Client: The target is a HAD family hydrolase: MIELISFDIDGTLEMGDPPGIITLDMVRHARQLGYLIGSCSDRPISVQTRLWDEQQIAVDFTVLKHRLEDVRSQFSATVYYHIGDTHADQYYAQQAGFHFIWAEAEDVRRHGPNFLQSLFQA

The starting nanobody, numbered sequentially, is: EVQLVESGGGLVQPGRSLTLSCAASGFTVSTYGMGWYRQAPGKQRELVAAIEGENTYAADSVKGRFTISRDNAKNSIYLQMNSLRPEDTALYYCAAKRRGFGSRFYWGQGTQVTVSS

Co-folded model of the target and the binder:
């Protein structure tokens, strides 16, 4: 019933450095649809929190990339997604039992949460 | 033009070792995330090991047995595979991905590793 989306920041979200393909409006849309959302990044927790605060988006979690499994133990969801742009993202997602999705249009369109799939139509 | 060329695969007995090599051209390996993936018949492709900046990662199934490394002078990455098991049998791919907007995967053709008696 409830699905969860973890976002890497750099290379994944539009506010990251480098910027990625997931826009902040897409994140707000996920919240409106009832997804649990948060960030999983190599950036310090305080930096992740400040980035979300600057965008006025209340997220459910912020974790370091090597701690993604903590999200799985803290939340109960039917599906856990991690969207990221590096091999580290894929590695930690697999270790934590998350469905990993590359932060690029084709992978999101084919394997992302349903609402994102429709936003990334070819 | 970007190319990745794997070599070093072969048929080996259980418990033996192999070293896979991946020579890159058209980009500098130190500026990309580099990885080894494998795909066994009937299974999905899976990450085996990766090297990104100063960090390395290895899947639980190969941790302690496989080691990824990078040689910037030769613009290459390697996979040292020790204590090989039949379940390591797969087509092994070298992959490269740059972070950020407009990034894409580059894949090699693969090199076959077969571990059997």
């Amino acid at each position: 019933m409830i699905e969860l989306i973890s976002f890497d920041i750099d290379g994944t979200l539009e506010m990251g450095d480098p910027p990625g393909i997931i826009t902040l409006d897409m994140v707000r849309h996920a919240r409106q649809l009832g997804y649990l959302i948060g960030s999983c990044s190599d950036r310090p927790i305080s930096v992740q929190t400040r980035l979300w605060d600057e965008q006025q988006i209340a997220v459910d979690f912020t974790v370091l990339k090597h701690r993604l499994e903590d999200v799985r133990s803290q939340f109960s969801a039917t599906v856990y997604y991690h969207i990221g742009d590096t091999h580290a993202d894929q590695y930690y997602a697999q270790q934590a039992g998350f469905h990993f999705i590359w932060a690029e249009a084709e992978d999101v369109r084919r394997h992302g949460p349903n609402f994102l799939q429709s936003l990334f139509q070819a | 033009e970007v190319q990745l060329v794997e070599s070093g695969g072969g048929l080996v007995q259980p418990g033996r070792s192999l070293t896979l090599s991946c020579a890159a051209s058209g980009f500098t390996v130190s500026t990309y995330g580099m990885g080894w993936y494998r795909q066994a018949p009937g299974k999905q492709r899976e990450l085996v090991a990766a090297i990104e900046g100063e960090n390395t990662y290895a899947a639980d199934s190969v941790k302690g047995r496989f080691t990824i490394s990078r040689d910037n002078a030769k613009n290459s990455i390697y996979l040292q595979m020790n204590s090989l098991r039949p379940e390591d049998t797969a087509l092994y791919y070298c992959a490269a991905k740059r972070r950020g907007f407009g990034s894409r995967f580059y894949w090699g053709q693969g090199t076959q590793v077969t571990v059997s008696s």

Consultant: Every structure and outcome here is predicted by computation, with no binding measurements behind it.

Client: How does Glu52Asp in the binder fare?

Consultant: Glu52, in CDR2, rests against target Thr86 and His87, hydrogen bonding to His87 and to the backbone of His87 and Ala88. The candidate is inferior by the score. It has no reliable pose, but aspartate is probably too short to keep those bonds.

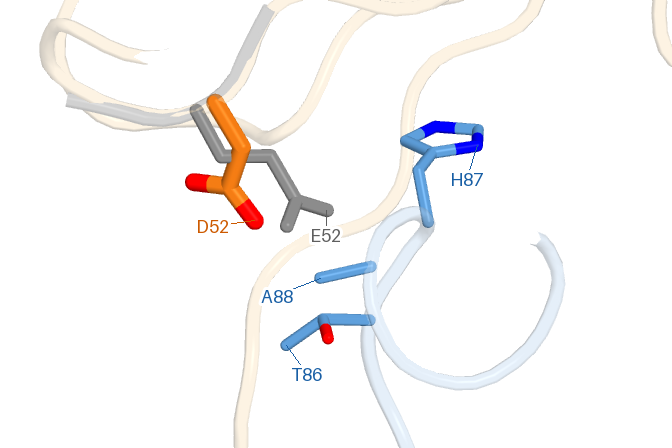
Glu52Asp, with the old side chain gray, the new one orange, and target Thr86, His87 and Ala88 blue. Throughout, dashed lines are the polar contacts of just the one model drawn; the text counts only contacts that most of the models share.

Client: What about Ala50Asn?

Consultant: Ala50, also in CDR2, lies against target His87. By the score, this is inferior to the parent sequence. Its placement is uncertain; a larger, polar amide may crowd the histidine.

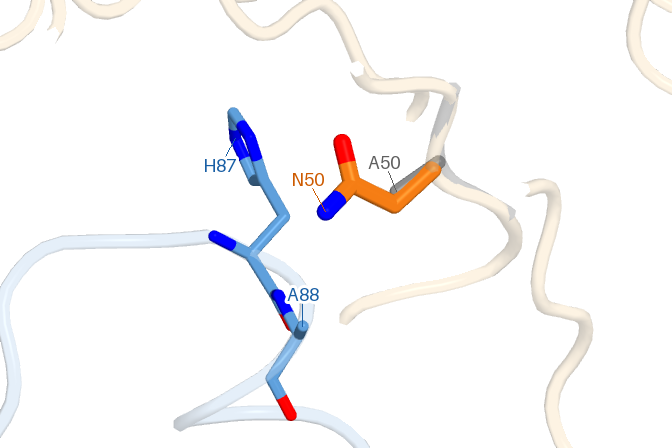
Ala50Asn overlaid on the earlier pose, beside target His87 and Ala88.

Client: And Glu52Arg?

Consultant: This replaces the glutamate that bonds to target His87 and Ala88, and the score is inferior. No dependable pose emerges. Backbone NH groups need an acceptor, which glutamate offers and the arginine side chain cannot, so that may be the cost.

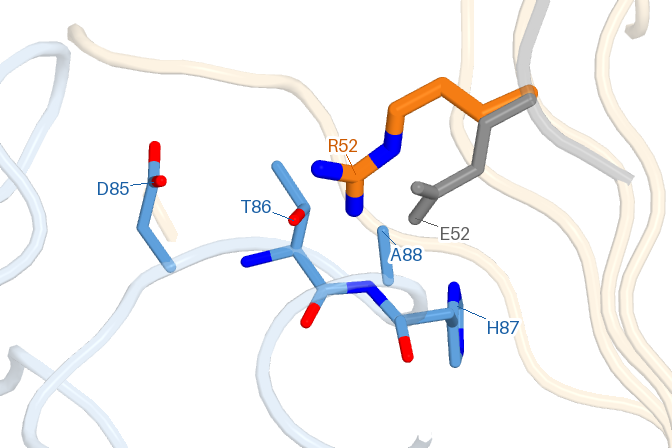
Glu52Arg overlaid on the earlier pose, near target Asp85, Thr86, His87 and Ala88.

Client: What happens with Arg99Tyr + Phe105Trp?

Consultant: Both sit in CDR3. Arg99 forms a salt bridge with target Asp85, touches Pro18 and lies near the similarly charged Lys65, while Phe105 meets target Trp102. The pair is inferior by the score, with no trustworthy pose. Losing the salt bridge is a plausible cause, but the mutations cannot be judged separately.

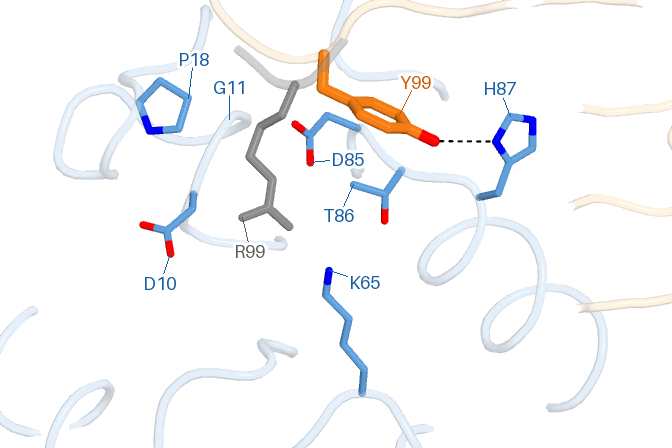
Arg99Tyr among target residues including Asp10, Pro18, Lys65 and Asp85.

Client: How about Ala50Gly?

Consultant: That removes the methyl group touching target His87. The candidate scores as inferior and cannot be placed with confidence. Glycine probably gives up a small contact and loosens the backbone.

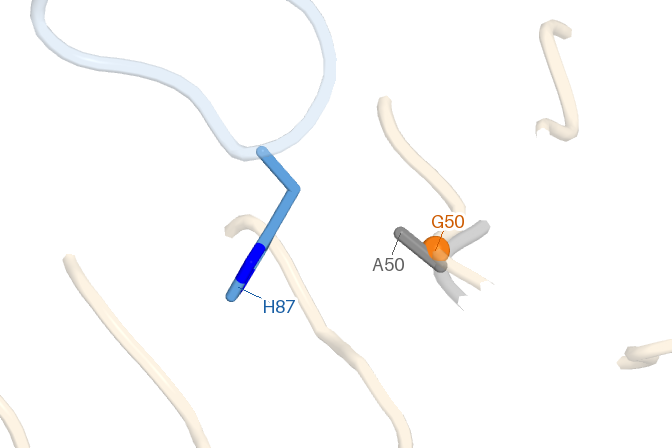
Ala50Gly beside target His87.

Client: What does Arg99Lys do?

Consultant: It keeps the positive charge that pairs with target Asp85. The result is inferior by the score, so the starting design remains the parent sequence. The pose is unresolved, but charge alone seems insufficient: arginine's flat guanidinium can make hydrogen bonds in a geometry lysine cannot copy.

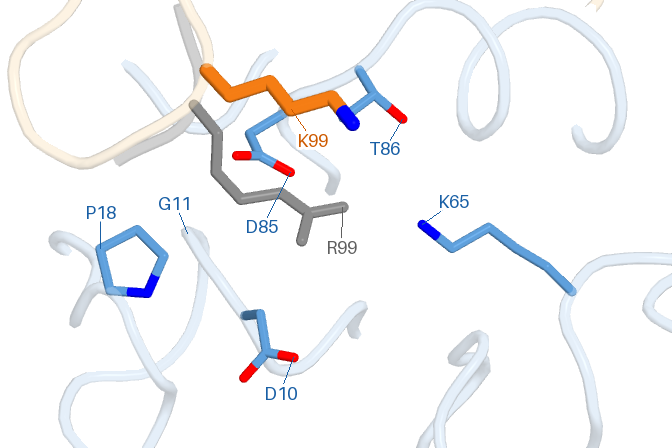
Arg99Lys with nearby target Asp10, Pro18, Lys65 and Asp85.

Client: And Tyr57Met + Phe105Ile?

Consultant: Tyr57, in CDR2, covers Ala88, Tyr91 and Tyr92 on a target helix, and Phe105 contacts target Trp102. This candidate is superior by the score and becomes the parent sequence. Met57 touches Tyr91, and Ile105 keeps the Trp102 contact.

Elsewhere, the binder's Gly33 backbone bonds to target His87, while its Ala59 and Asp60 engage target Tyr91. Binder Ala50 loses its contact with His87, and Glu52 its hydrogen bonds to that residue. The gain may reflect this resettling, and neither mutation can take the credit alone.

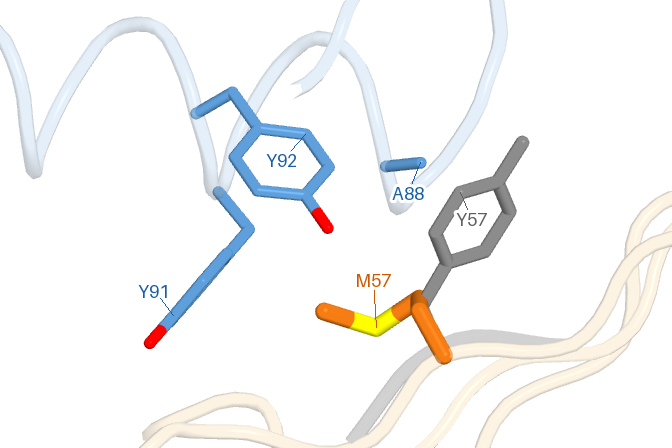
Tyr57Met, with the old binder overlaid on the new pose, against target Ala88, Tyr91 and Tyr92.

Client: How does Ser103Val compare?

Consultant: Ser103, in CDR3, sits against target Trp102 and Glu104. Valine proves superior by the score and is carried forward. It keeps both contacts and reaches target Asp107. Target Glu104 gains a salt bridge with binder Lys97 and hydrogen bonds from the backbones of binder Gly100 and Gly102, as Gly100 releases target Asp85. The branched side chain may steady the loop.

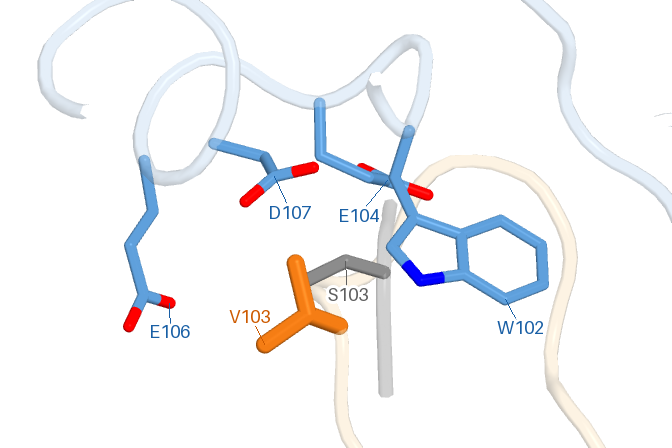
Ser103Val near target Trp102, Glu104, Glu106 and Asp107.

Client: What about Ala95Arg + Gly100Arg?

Consultant: In CDR3, Ala95 only grazes target His87, and the Gly100 backbone bonds to target Glu104. The score marks this pair as far inferior, and no reliable pose is found. Arginine may be too bulky at 95, or the loop may need glycine's flexibility at 100.

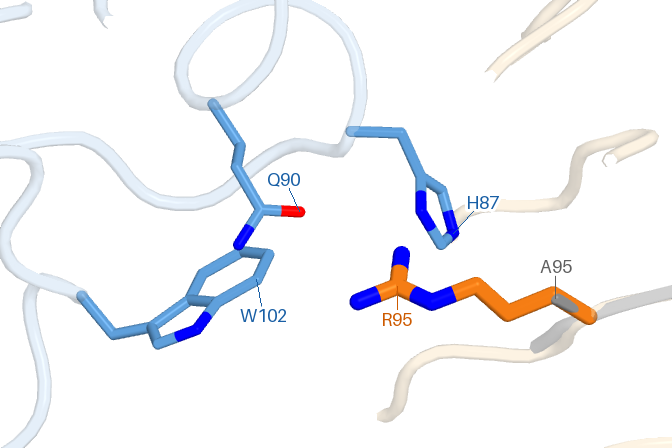
Ala95Arg overlaid on the earlier pose, with target His87, Gln90 and Trp102.

Client: And Met57Tyr?

Consultant: In the current parent sequence, Met57 touches target Tyr91 and Tyr92. Restoring tyrosine is far superior by the score, and it is kept. The ring also reaches target Ala88, and the pose shifts. Framework Tyr37 and Leu47 now meet target Gln90, and the Leu47 backbone bonds to target Gln94. Leu47 leaves target His87, and binder Ala59 and Asp60 leave Tyr91.

A broad aromatic ring probably covers this helix better than methionine. That suggests the earlier paired gain owed more to Phe105Ile, though the surrounding sequence differs.

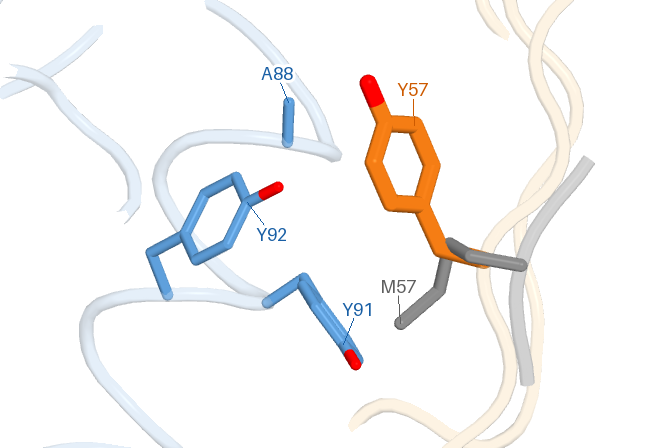
Met57Tyr, with the old binder overlaid on the new pose, beside target Ala88, Tyr91 and Tyr92.

Client: What comes of Ala50Leu?

Consultant: Ala50 is again in contact with target His87. Leucine is far inferior by the score, leaving the pose uncertain. With asparagine and glycine also behind alanine, the site seems to suit a methyl group and little more.

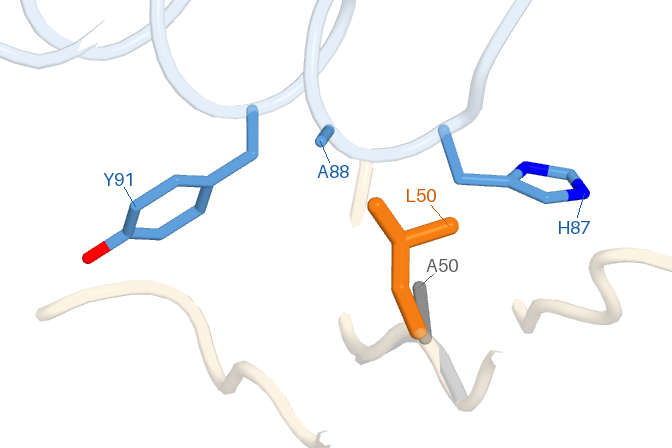
Ala50Leu overlaid on the earlier pose, near target His87, Ala88 and Tyr91.

Client: How about Val103Ser?

Consultant: Val103 now only brushes target Glu104. The reversal scores as inferior, so valine stays. Serine makes no consistent target contact, binder Lys97 loses its bond to the target Asp85 backbone, and binder Phe101 stops packing against target Pro19. This supports an indirect role for valine in shaping CDR3.

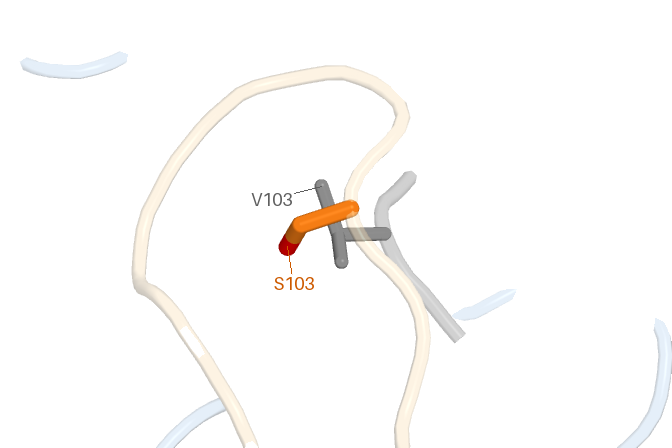
Val103Ser, with no target residue close enough to draw.

Client: What does Arg99Phe do?

Consultant: Here Arg99 forms salt bridges with target Asp8 and Asp85 and lies against Asp10 and Pro18. By the score, the candidate is far inferior. Phenylalanine touches only target Thr86. An uncharged ring presumably cannot satisfy this acidic cluster.

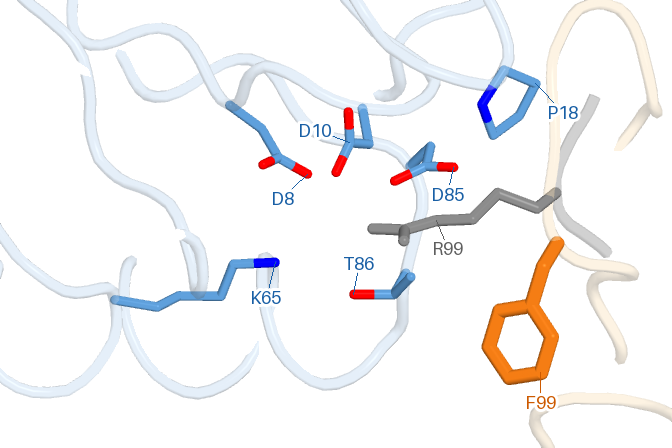
Arg99Phe with target Asp8, Asp10, Pro18, Lys65, Asp85 and Thr86.

Client: And Phe101Ala?

Consultant: Phe101, in CDR3, lies across a target loop at Pro19, Gly20 and Ile21. Trimming it gives an inferior score. Alanine touches Gly20 and makes a backbone hydrogen bond with Pro19, but misses Ile21. Binder Arg99 picks up target Thr86, while Lys97 loses its bond to the target Asp85 backbone. Less buried hydrophobic surface is the likely cost.

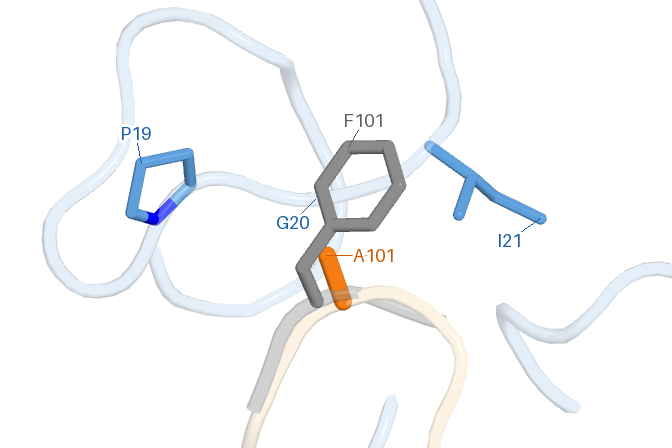
Phe101Ala against target Pro19, Gly20 and Ile21.

Client: How does Tyr57Glu fare?

Consultant: Tyr57 spans target Ala88, Tyr91 and Tyr92. Glutamate there is far inferior by the score, with no dependable placement. A charged carboxylate probably suits this largely nonpolar patch poorly.

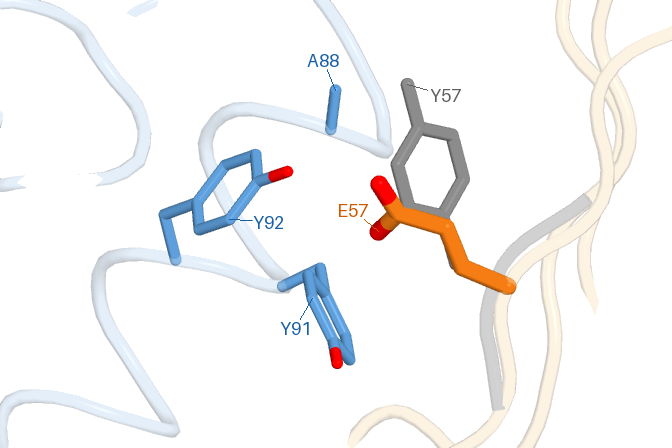
Tyr57Glu overlaid on the earlier pose, facing target Ala88, Tyr91 and Tyr92.

Client: What about Gly35Glu?

Consultant: Gly35, in CDR1, has only marginal contact with target His87. This candidate is far inferior to the parent sequence by the score. Its pose is unresolved, but glutamate may intrude on the space the histidine occupies.

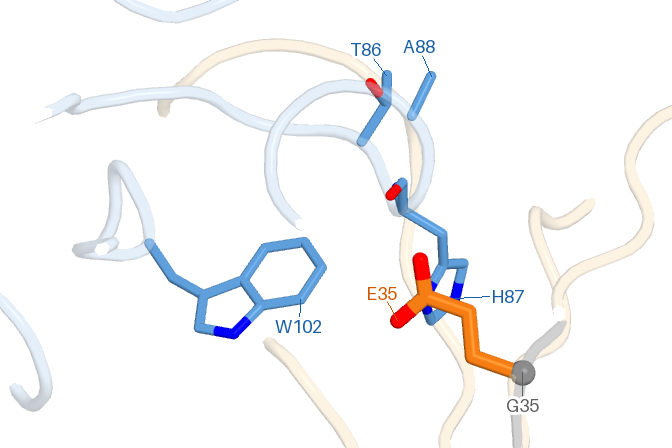
Gly35Glu overlaid on the earlier pose, near target Thr86, His87, Ala88 and Trp102.

Client: Which sequence is best overall?

Consultant: The one carrying Ser103Val + Phe105Ile, which is far superior to the start by the score and has a confidently predicted interface: EVQLVESGGGLVQPGRSLTLSCAASGFTVSTYGMGWYRQAPGKQRELVAAIEGENTYAADSVKGRFTISRDNAKNSIYLQMNSLRPEDTALYYCAAKRRGFGVRIYWGQGTQVTVSS

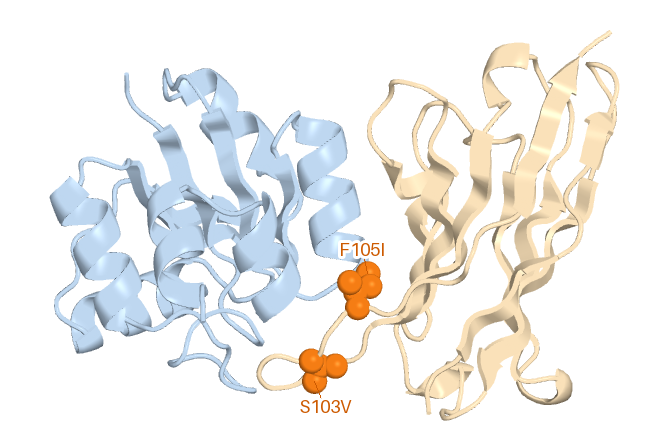
The whole final complex, with the target pale blue, the binder pale orange, and the side chains changed by Ser103Val + Phe105Ile as orange spheres.

Client: What does this target want from a binder?

Consultant: The predictions favor a close fit around target His87. The binder supplies hydrogen bonds from Tyr37, the Gly33 backbone and Glu52, where both length and charge appear to matter, while Ala50 and Gly35 stay small. On the same target helix, the Ala88, Tyr91 and Tyr92 patch prefers the binder's aromatic Tyr57, with framework Leu47 alongside.

In CDR3, they favor Arg99 for target Asp8 and Asp85, a large hydrophobic Phe101 for the target loop from Pro19 to Ile21, and Lys97 and Ile105 against target Trp102, although isoleucine's own contribution is only inferred. Binder Val103 is preferred over serine, probably for loop shape.

The predictions argue against adding bulk or charge beside target His87, trimming binder positions 50, 52 or 101, exchanging Tyr57 for a flexible or acidic side chain, and replacing Arg99, even with lysine.